The target is an acyl carrier protein from Streptomycetaceae, a type of small protein that holds growing acyl chains during biosynthesis. The site is a largely helical surface with an adjoining loop, mixing small, nonpolar and charged side chains.

Target sequence: MRHLAGTAAQALVQRVARLLEIPEDQIDHRRPLRDLGLNSLMATQLRAELCSDWGLDVSAGRLLGPDSLHRILATIA

The starting binder, a 69-residue minibinder: SLSLEELIELTAETIPELAEAVKKAAGDPNQDEEQKEVLRRYEDAYYDLRSTYRRLKELLKRQREEENN

This is the structural model for those sequences.
């Protein structure tokens, strides 16, 4: 079994990759999610999944604002 | 998976969050180019979410019309 510890940060990156339809390793963590192509509907779906699967309440301002993905990941770690 | 009603509710709850982010960005006394970009990002997200909300409500209306036929 591949070692994927199932962290919320890992789940966020995996879900973003699937929503954007790009490989995980092509996601530039230095960019805001909006610049990577995440729209408001995708962000709503992502928030709901993080809440449902991980009990996390990540604000829309965090997901759709100017913070890089790296910074967003740091806040949920 | 989320129902259409759940997406509409979440979107409706999120709109005032983005409105507040816009208000805070616009009220920052330091309005340099970096801060203007922050404001533009929140404005773009706010209006995109309002458009999304409108589309989701239209979809729900159509779903209910199909269920009543």
């Amino acid at each position: 079994m591949r070692h994927l510890a199932g962290t919320a940060a890992q789940a966020l990156v995996q879900r973003v990759a699937r929503l954007l339809e790009i490989p995980e390793d092509q996601i530039d963590h230095r960019r805001p999610l909006r610049d990577l192509g995440l729209n408001s509907l995708m962000a709503t779906q992502l928030r709901a999944e993080l809440c449902s699967d991980w009990g996390l309440d990540v604000s829309a301002g965090r997901l759709l604002g100017p913070d890089s993905l790296h910074r967003i990941l740091a806040t949920i770690a | 998976s989320l129902s259409l009603e759940e997406l509409i509710e979440l979107t409706a709850e999120t709109i005032p969050e983005l409105a507040e982010a816009v208000k805070k960005a616009a009220g920052d006394p330091n309005q340099d180019e970096e801060q203007k970009e922050v404001l533009r990002r929140y404005e773009d997200a706010y209006y995109d979410l309002r458009s999304t909300y409108r589309r989701l409500k239209e979809l729900l209306k159509r779903q209910r019309e199909e269920e009543n036929n």

All structures here are computed, and every verdict on binding is derived from those models rather than measured. Mutations are always in the binder, and each round is built on the running best and compared with it.

What happens when p.Thr14Arg, p.Glu17Asn and p.Asp48Glu are combined? In the binder's first helix, Thr14 hydrogen-bonds to target Arg47 and Glu17 forms a salt bridge with it. In the second, Asp48 pairs with target Arg34 and hydrogen-bonds to Ser40.

Computed binding goes down sharply, and the variant cannot be placed reliably. Adding a positive charge near target Arg47 while removing a negative one plausibly hurts, though any of the three mutations could contribute.

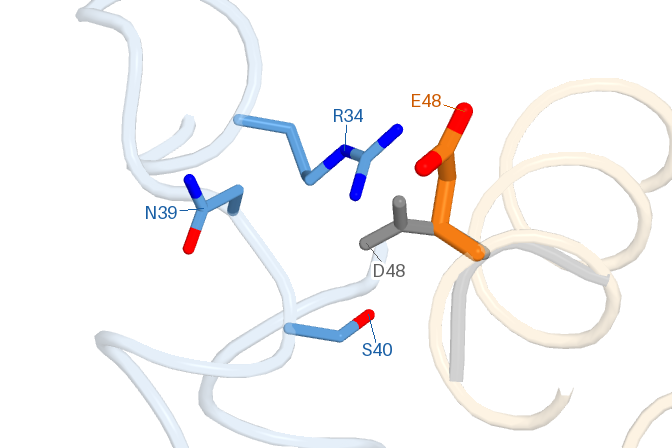
p.Asp48Glu overlaid on the earlier pose near target Arg34, Asn39 and Ser40, with the old side chain gray, the new one orange and target residues blue. In every panel, a dashed line is a polar contact in that particular model; the discussion ignores those that don't recur across predictions.

How does the design respond to p.Leu18Asp with p.Ala45Asp? Binder Leu18, in the first helix, rests on target Ala60, and Ala45, in the second, lies against target Leu64.

The pair is predicted to be strongly deleterious, leaving the binding position uncertain. Both mutations put a carboxylate against nonpolar surface, where little would compensate for its loss of water.

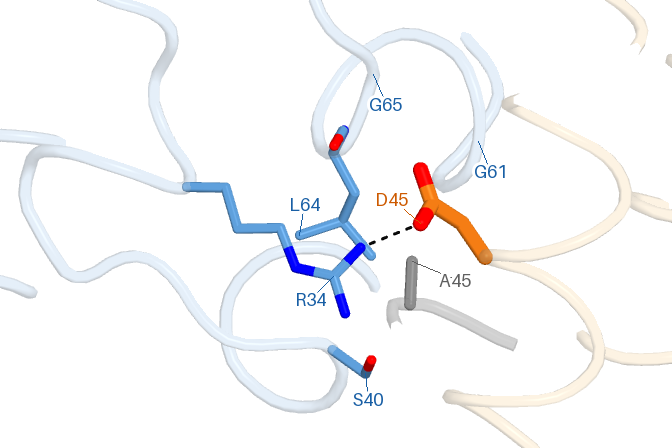
p.Ala45Asp near target Arg34, Ser40 and Leu64.

What do p.Leu10Val and p.Tyr42Ile do together? Binder Leu10 touches target Thr44, while Tyr42 covers target Gly61, Gly65 and Pro66.

This variant is expected to be a much weaker binder, with no dependable pose. Glycines leave backbone exposed for a flat ring to lie on, and branched isoleucine may be a poor substitute. The valine's share is unknown.

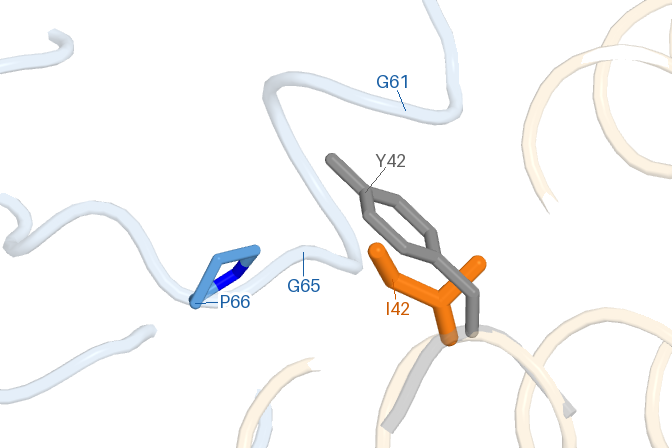
p.Tyr42Ile overlaid on the earlier pose near target Gly61, Gly65 and Pro66.

How does p.Leu18Asp fare alongside p.Arg41Lys? Binder Leu18 contacts target Ala60, and Arg41, in the second helix, forms a salt bridge with target Asp35 and leans on Pro66.

The combination is predicted to be very harmful, and no trustworthy complex emerges. Lysine keeps the positive charge, so suspicion falls more on the aspartate, although arginine's broader hydrogen-bonding group may also matter.

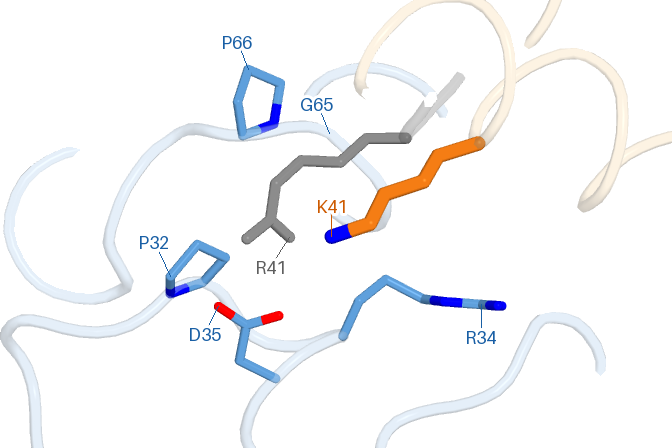
p.Arg41Lys overlaid on the earlier pose near target Arg34, Asp35 and Pro66.

What follows from p.Leu7Met, p.Leu18Trp and p.Thr52Ile? These binder positions lie against target Thr44, Ala60 and Leu41, respectively.

Computed binding falls steeply, and the model cannot settle on a pose. All three new side chains are nonpolar, so that property alone seems insufficient. Tryptophan may be too large for the space beside target Ala60.

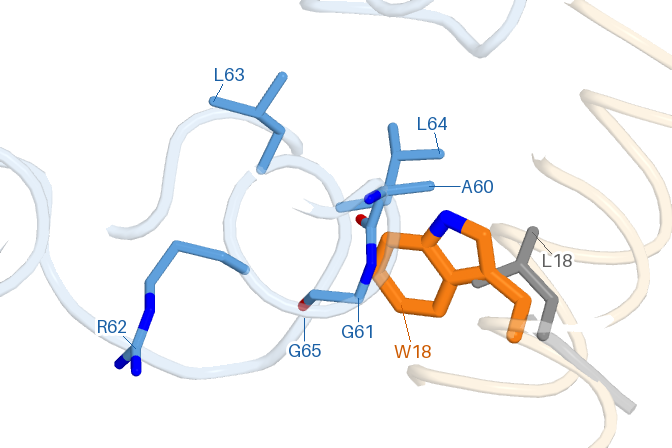
p.Leu18Trp overlaid on the earlier pose near target Ala60, Gly61 and Leu64.

What is the effect of p.Thr11Ala with p.Thr14Val? Binder Thr11 only grazes target Thr44, while Thr14 hydrogen-bonds to target Arg47 and touches Ala60.

The pair is predicted to be beneficial and becomes the running best. Ala11 still grazes Thr44, and Val14 keeps the Ala60 contact without the hydrogen bond. Binder Leu7 gains target Gln45, Leu10 gains Ala48 and Glu17 hydrogen-bonds to Ser59, while Leu2 loses Ala48. Valine has threonine's shape with a methyl replacing the hydroxyl, which may suit Ala60, and alanine favors helix. Neither mutation can be credited alone.

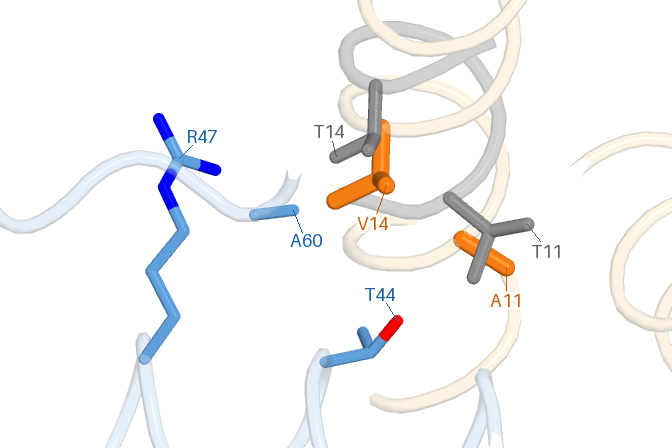
p.Thr14Val and p.Thr11Ala near target Thr44, Arg47 and Ala60.

Where do p.Leu10Phe, p.Leu18Ala and p.Asp44Asn lead? In the running best, binder Leu10 sits against target Ala48 and Leu18 against Leu64, while Asp44 just brushes target Arg34.

A far weaker binder is expected, with no reliable placement. Alanine probably cannot reach Leu64, phenylalanine may crowd Ala48, and asparagine removes a charge complementary to Arg34.

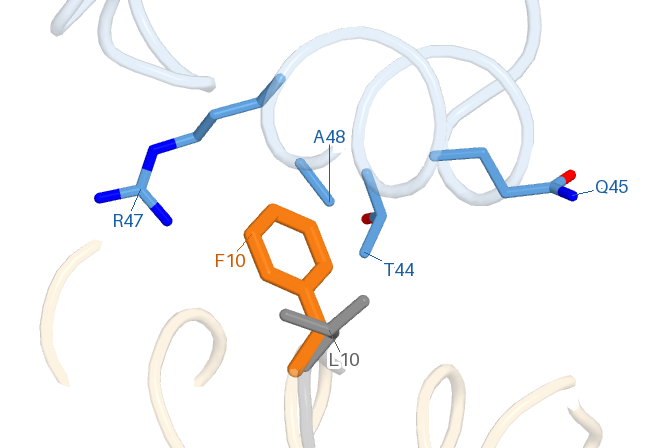
p.Leu10Phe overlaid on the earlier pose near target Thr44, Arg47 and Ala48.

What comes of p.Leu7Val, p.Arg41Lys and p.Leu49Phe? Binder Leu7 touches target Gln45, Arg41 engages Asp35 and Pro66, and Leu49, in the second helix, rests on Ser40.

The set is predicted to be severely deleterious, and the pose becomes uncertain. Each mutation keeps its chemical class but changes shape, suggesting that fit matters in at least one of these places.

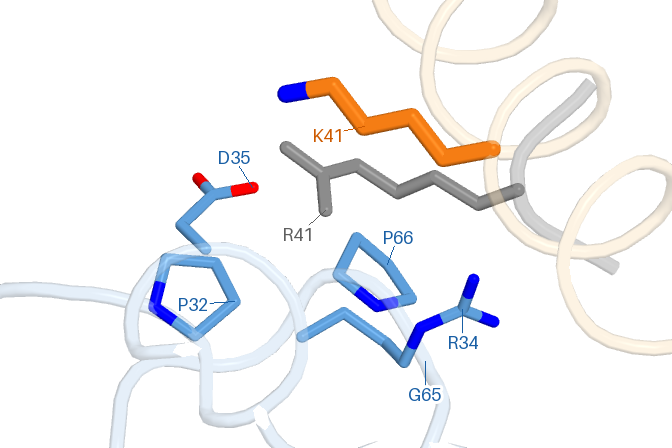
p.Arg41Lys overlaid on the earlier pose near target Pro32, Arg34 and Asp35.

What does p.Ile8Val do on its own? Binder Ile8, in the first helix, has no lasting contact with the target.

It is predicted to be neutral and is not carried forward. Val8 also stays clear of the target, which probably explains the result. A new contact between binder Val14 and target Thr44 brings no evident gain.

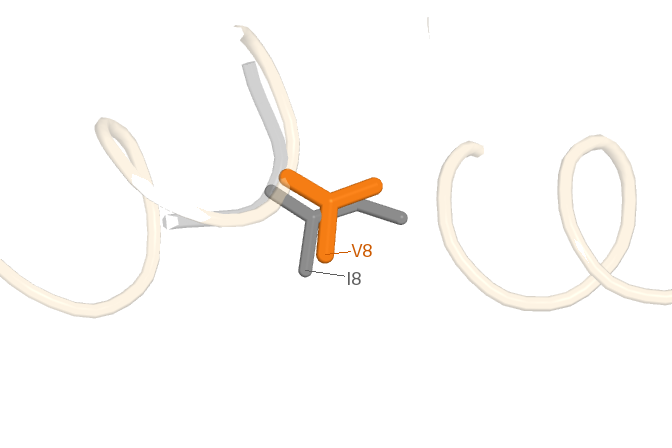
p.Ile8Val, with no target residue close enough to be drawn.

How do p.Glu17Leu, p.Ala45Gln and p.Thr52Phe play out? Binder Glu17 hydrogen-bonds to target Ser59 and the backbone of Ala60 and Gly61. Ala45 touches target Leu64 and makes a backbone hydrogen bond to Ser40, and Thr52 meets Leu41.

Computed binding drops a long way, leaving no credible pose. Leucine's side chain cannot make glutamate's hydrogen bonds, and the larger residues at 45 and 52 may hold the second helix off the target.

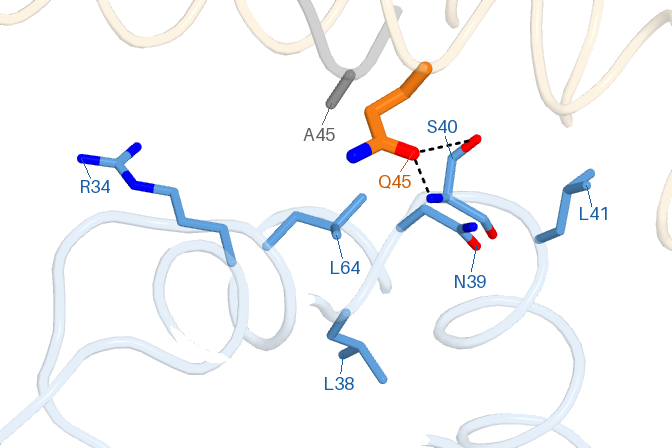
p.Ala45Gln near target Ser40, Leu41 and Leu64.

What about p.Leu18Gln with p.Leu49Asp? These binder leucines lie against target Leu64 and Ser40, respectively.

Together they are predicted to be highly harmful, and the binder finds no consistent position. Polar groups replace nonpolar packing on both helices, which probably makes those surfaces costlier to bury.

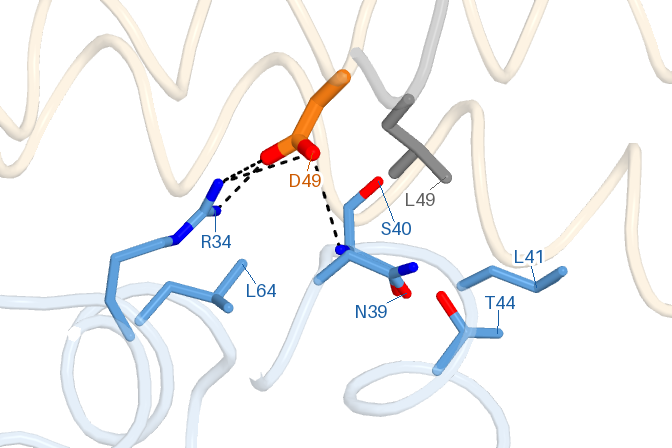
p.Leu49Asp near target Ser40, Leu41 and Leu64.

How does the design take p.Leu2Ile alone? Binder Leu2, in the loop before the first helix, makes only glancing contact with target Gln45.

The variant is expected to be a stronger binder and takes over as the running best. Ile2 now packs against Gln45, and binder Val14 gains target Thr44, although Glu17 loses its hydrogen bond to Ser59. The gain belongs to this one mutation, perhaps because branching nearer the backbone fits Gln45 better.

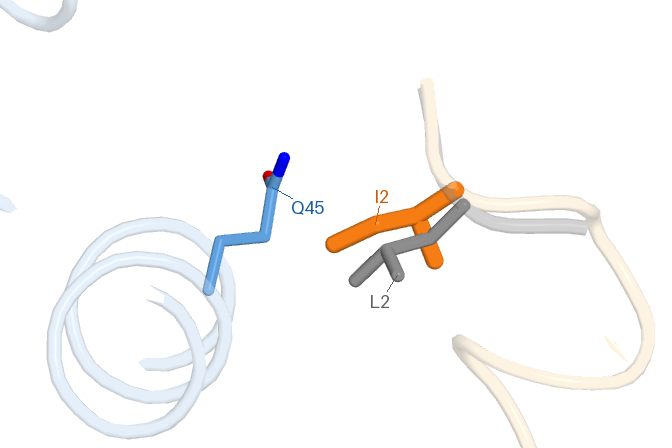
p.Leu2Ile beside target Gln45.

What results from p.Ser3Thr, p.Leu10Ala and p.Thr52Asp? Binder Ser3, in the opening loop, has no persistent target contact, Leu10 lies on target Ala48, and Thr52 touches Leu41.

Computed binding goes up, and all three are carried into the running best. Thr3 remains free of the target, Ala10 only skims Thr44 and Ala48, and Asp52 still meets Leu41. Binder Ile2 gains target Glu49 and Glu17 regains its bond to Ser59. However, binder Arg41 loses target Pro32 and Pro66 and nears the like-charged Arg34, and Tyr42 loses Pro66. A small residue at 10 may let the helix settle differently, but these mixed changes do not clearly explain the gain.

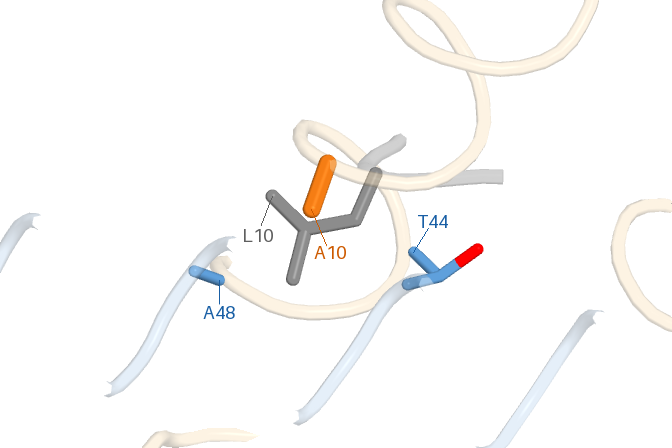
p.Leu10Ala near target Thr44 and Ala48.

What is the result of p.Ala11Glu, p.Glu13Asp and p.Leu49Phe? Binder Ala11 grazes target Thr44, Glu13 forms a salt bridge with Arg47, and Leu49 packs against Ser40 and Leu41.

The trio is predicted to be markedly deleterious. Glu11 presses on Thr44, Asp13 loses the salt bridge, and Phe49 trades Leu41 for Leu64. The second helix gains contacts with target Pro66 and Leu64, but binder Ile2, Leu7 and Val14 lose Glu49, Gln45 and Thr44, respectively. Aspartate seems too short to reach Arg47, and the added bulk may tilt the binder.

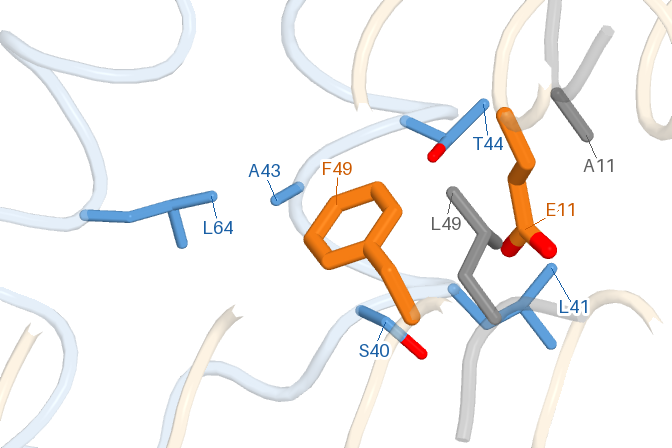
p.Leu49Phe and p.Ala11Glu near target Ser40, Leu41, Thr44 and Leu64.

How do p.Ser1Met, p.Glu13Asp and p.Val14Leu work out? Binder Ser1, at the chain's tip, brushes target Glu49 and Asp53, Glu13 pairs with Arg47, and Val14 sits against Thr44 and Ala60.

This design is expected to be a much weaker binder. Met1 makes no stable contact, Asp13 again misses Arg47, and Leu14 touches Arg47 as well as Thr44 and Ala60. Binder Leu7, Leu18 and Tyr42 gain contacts, but Glu17 loses target Ser59 and Ile2 loses Glu49. The extra packing apparently cannot replace the lost polar interactions.

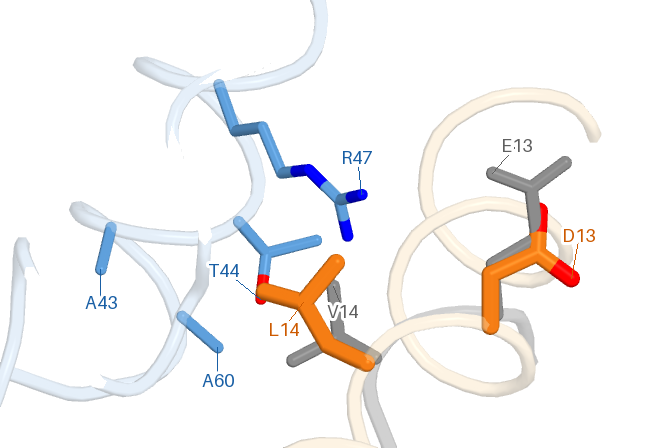
p.Val14Leu and p.Glu13Asp near target Thr44, Arg47 and Ala60.

What happens with p.Glu17Asn, p.Arg41Tyr and p.Tyr42Leu? Binder Glu17 hydrogen-bonds to target Ser59, Ala60 and Gly61. Arg41 pairs with Asp35 beside Arg34, and Tyr42 lies over Gly61 and Gly65, hydrogen-bonding to the Gly61 backbone.

Computed binding goes down heavily, and no pose is convincing. The mutations shorten and neutralize residue 17 and remove both a salt bridge partner and the ring over the glycines, so several anchors probably fail together.

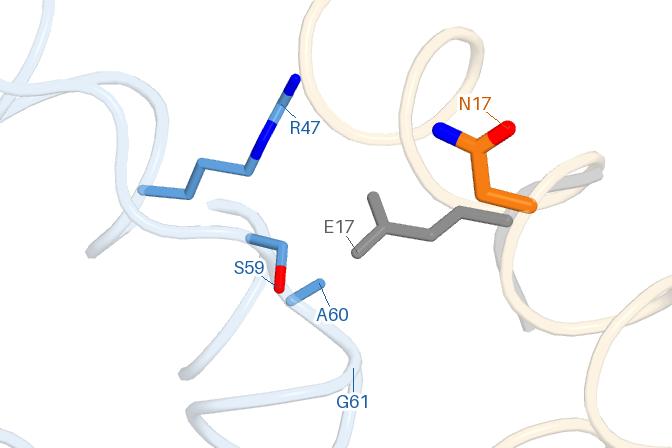
p.Glu17Asn overlaid on the earlier pose near target Ser59, Ala60 and Gly61.

The best design overall carries p.Leu2Ile, p.Ser3Thr, p.Leu10Ala, p.Thr11Ala, p.Thr14Val and p.Thr52Asp. It is predicted to bind far better than the starting design, with a confidently modelled interface.

Its sequence: SITLEELIEAAAEVIPELAEAVKKAAGDPNQDEEQKEVLRRYEDAYYDLRSDYRRLKELLKRQREEENN

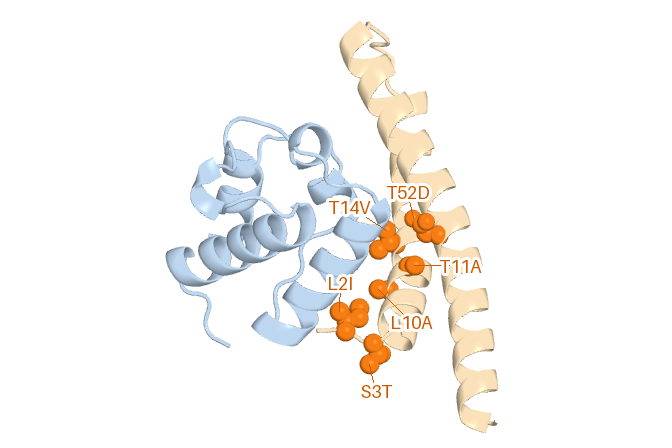
The whole final complex, with the target pale blue, the binder pale orange and side chains that differ from the start as orange spheres.

The predictions favor closely fitted nonpolar contacts flanked by long polar side chains. At the binder's N-terminal end, Ile2 meets target Gln45 and Glu49, Leu7 meets Leu41 and Gln45, Val14 meets Thr44 and Ala60, and Leu18 meets Leu64, with alanines at 10 and 11. Glutamate suits position 13 for reaching target Arg47, and position 17 for hydrogen bonds along Ser59, Ala60 and Gly61. On the second helix, the models favor Val38 against target Pro66, Arg41 paired with Asp35, the Tyr42 ring over Gly61 and Gly65, a small Ala45 by Ser40, and Leu49 against Ser40 and Leu41. Aspartate is accommodated at 52, beside Leu41.

The predictions disfavor side chains larger than valine at binder position 14, aspartate at 13, larger polar residues at 45, and the replacements tried for Leu7, Glu17, Leu18, Arg41, Tyr42 and Leu49. These all came in combination with other mutations, so each warning is an inference, best supported at Leu18, where charged, polar, small and bulky substitutes all accompany large losses in computed binding.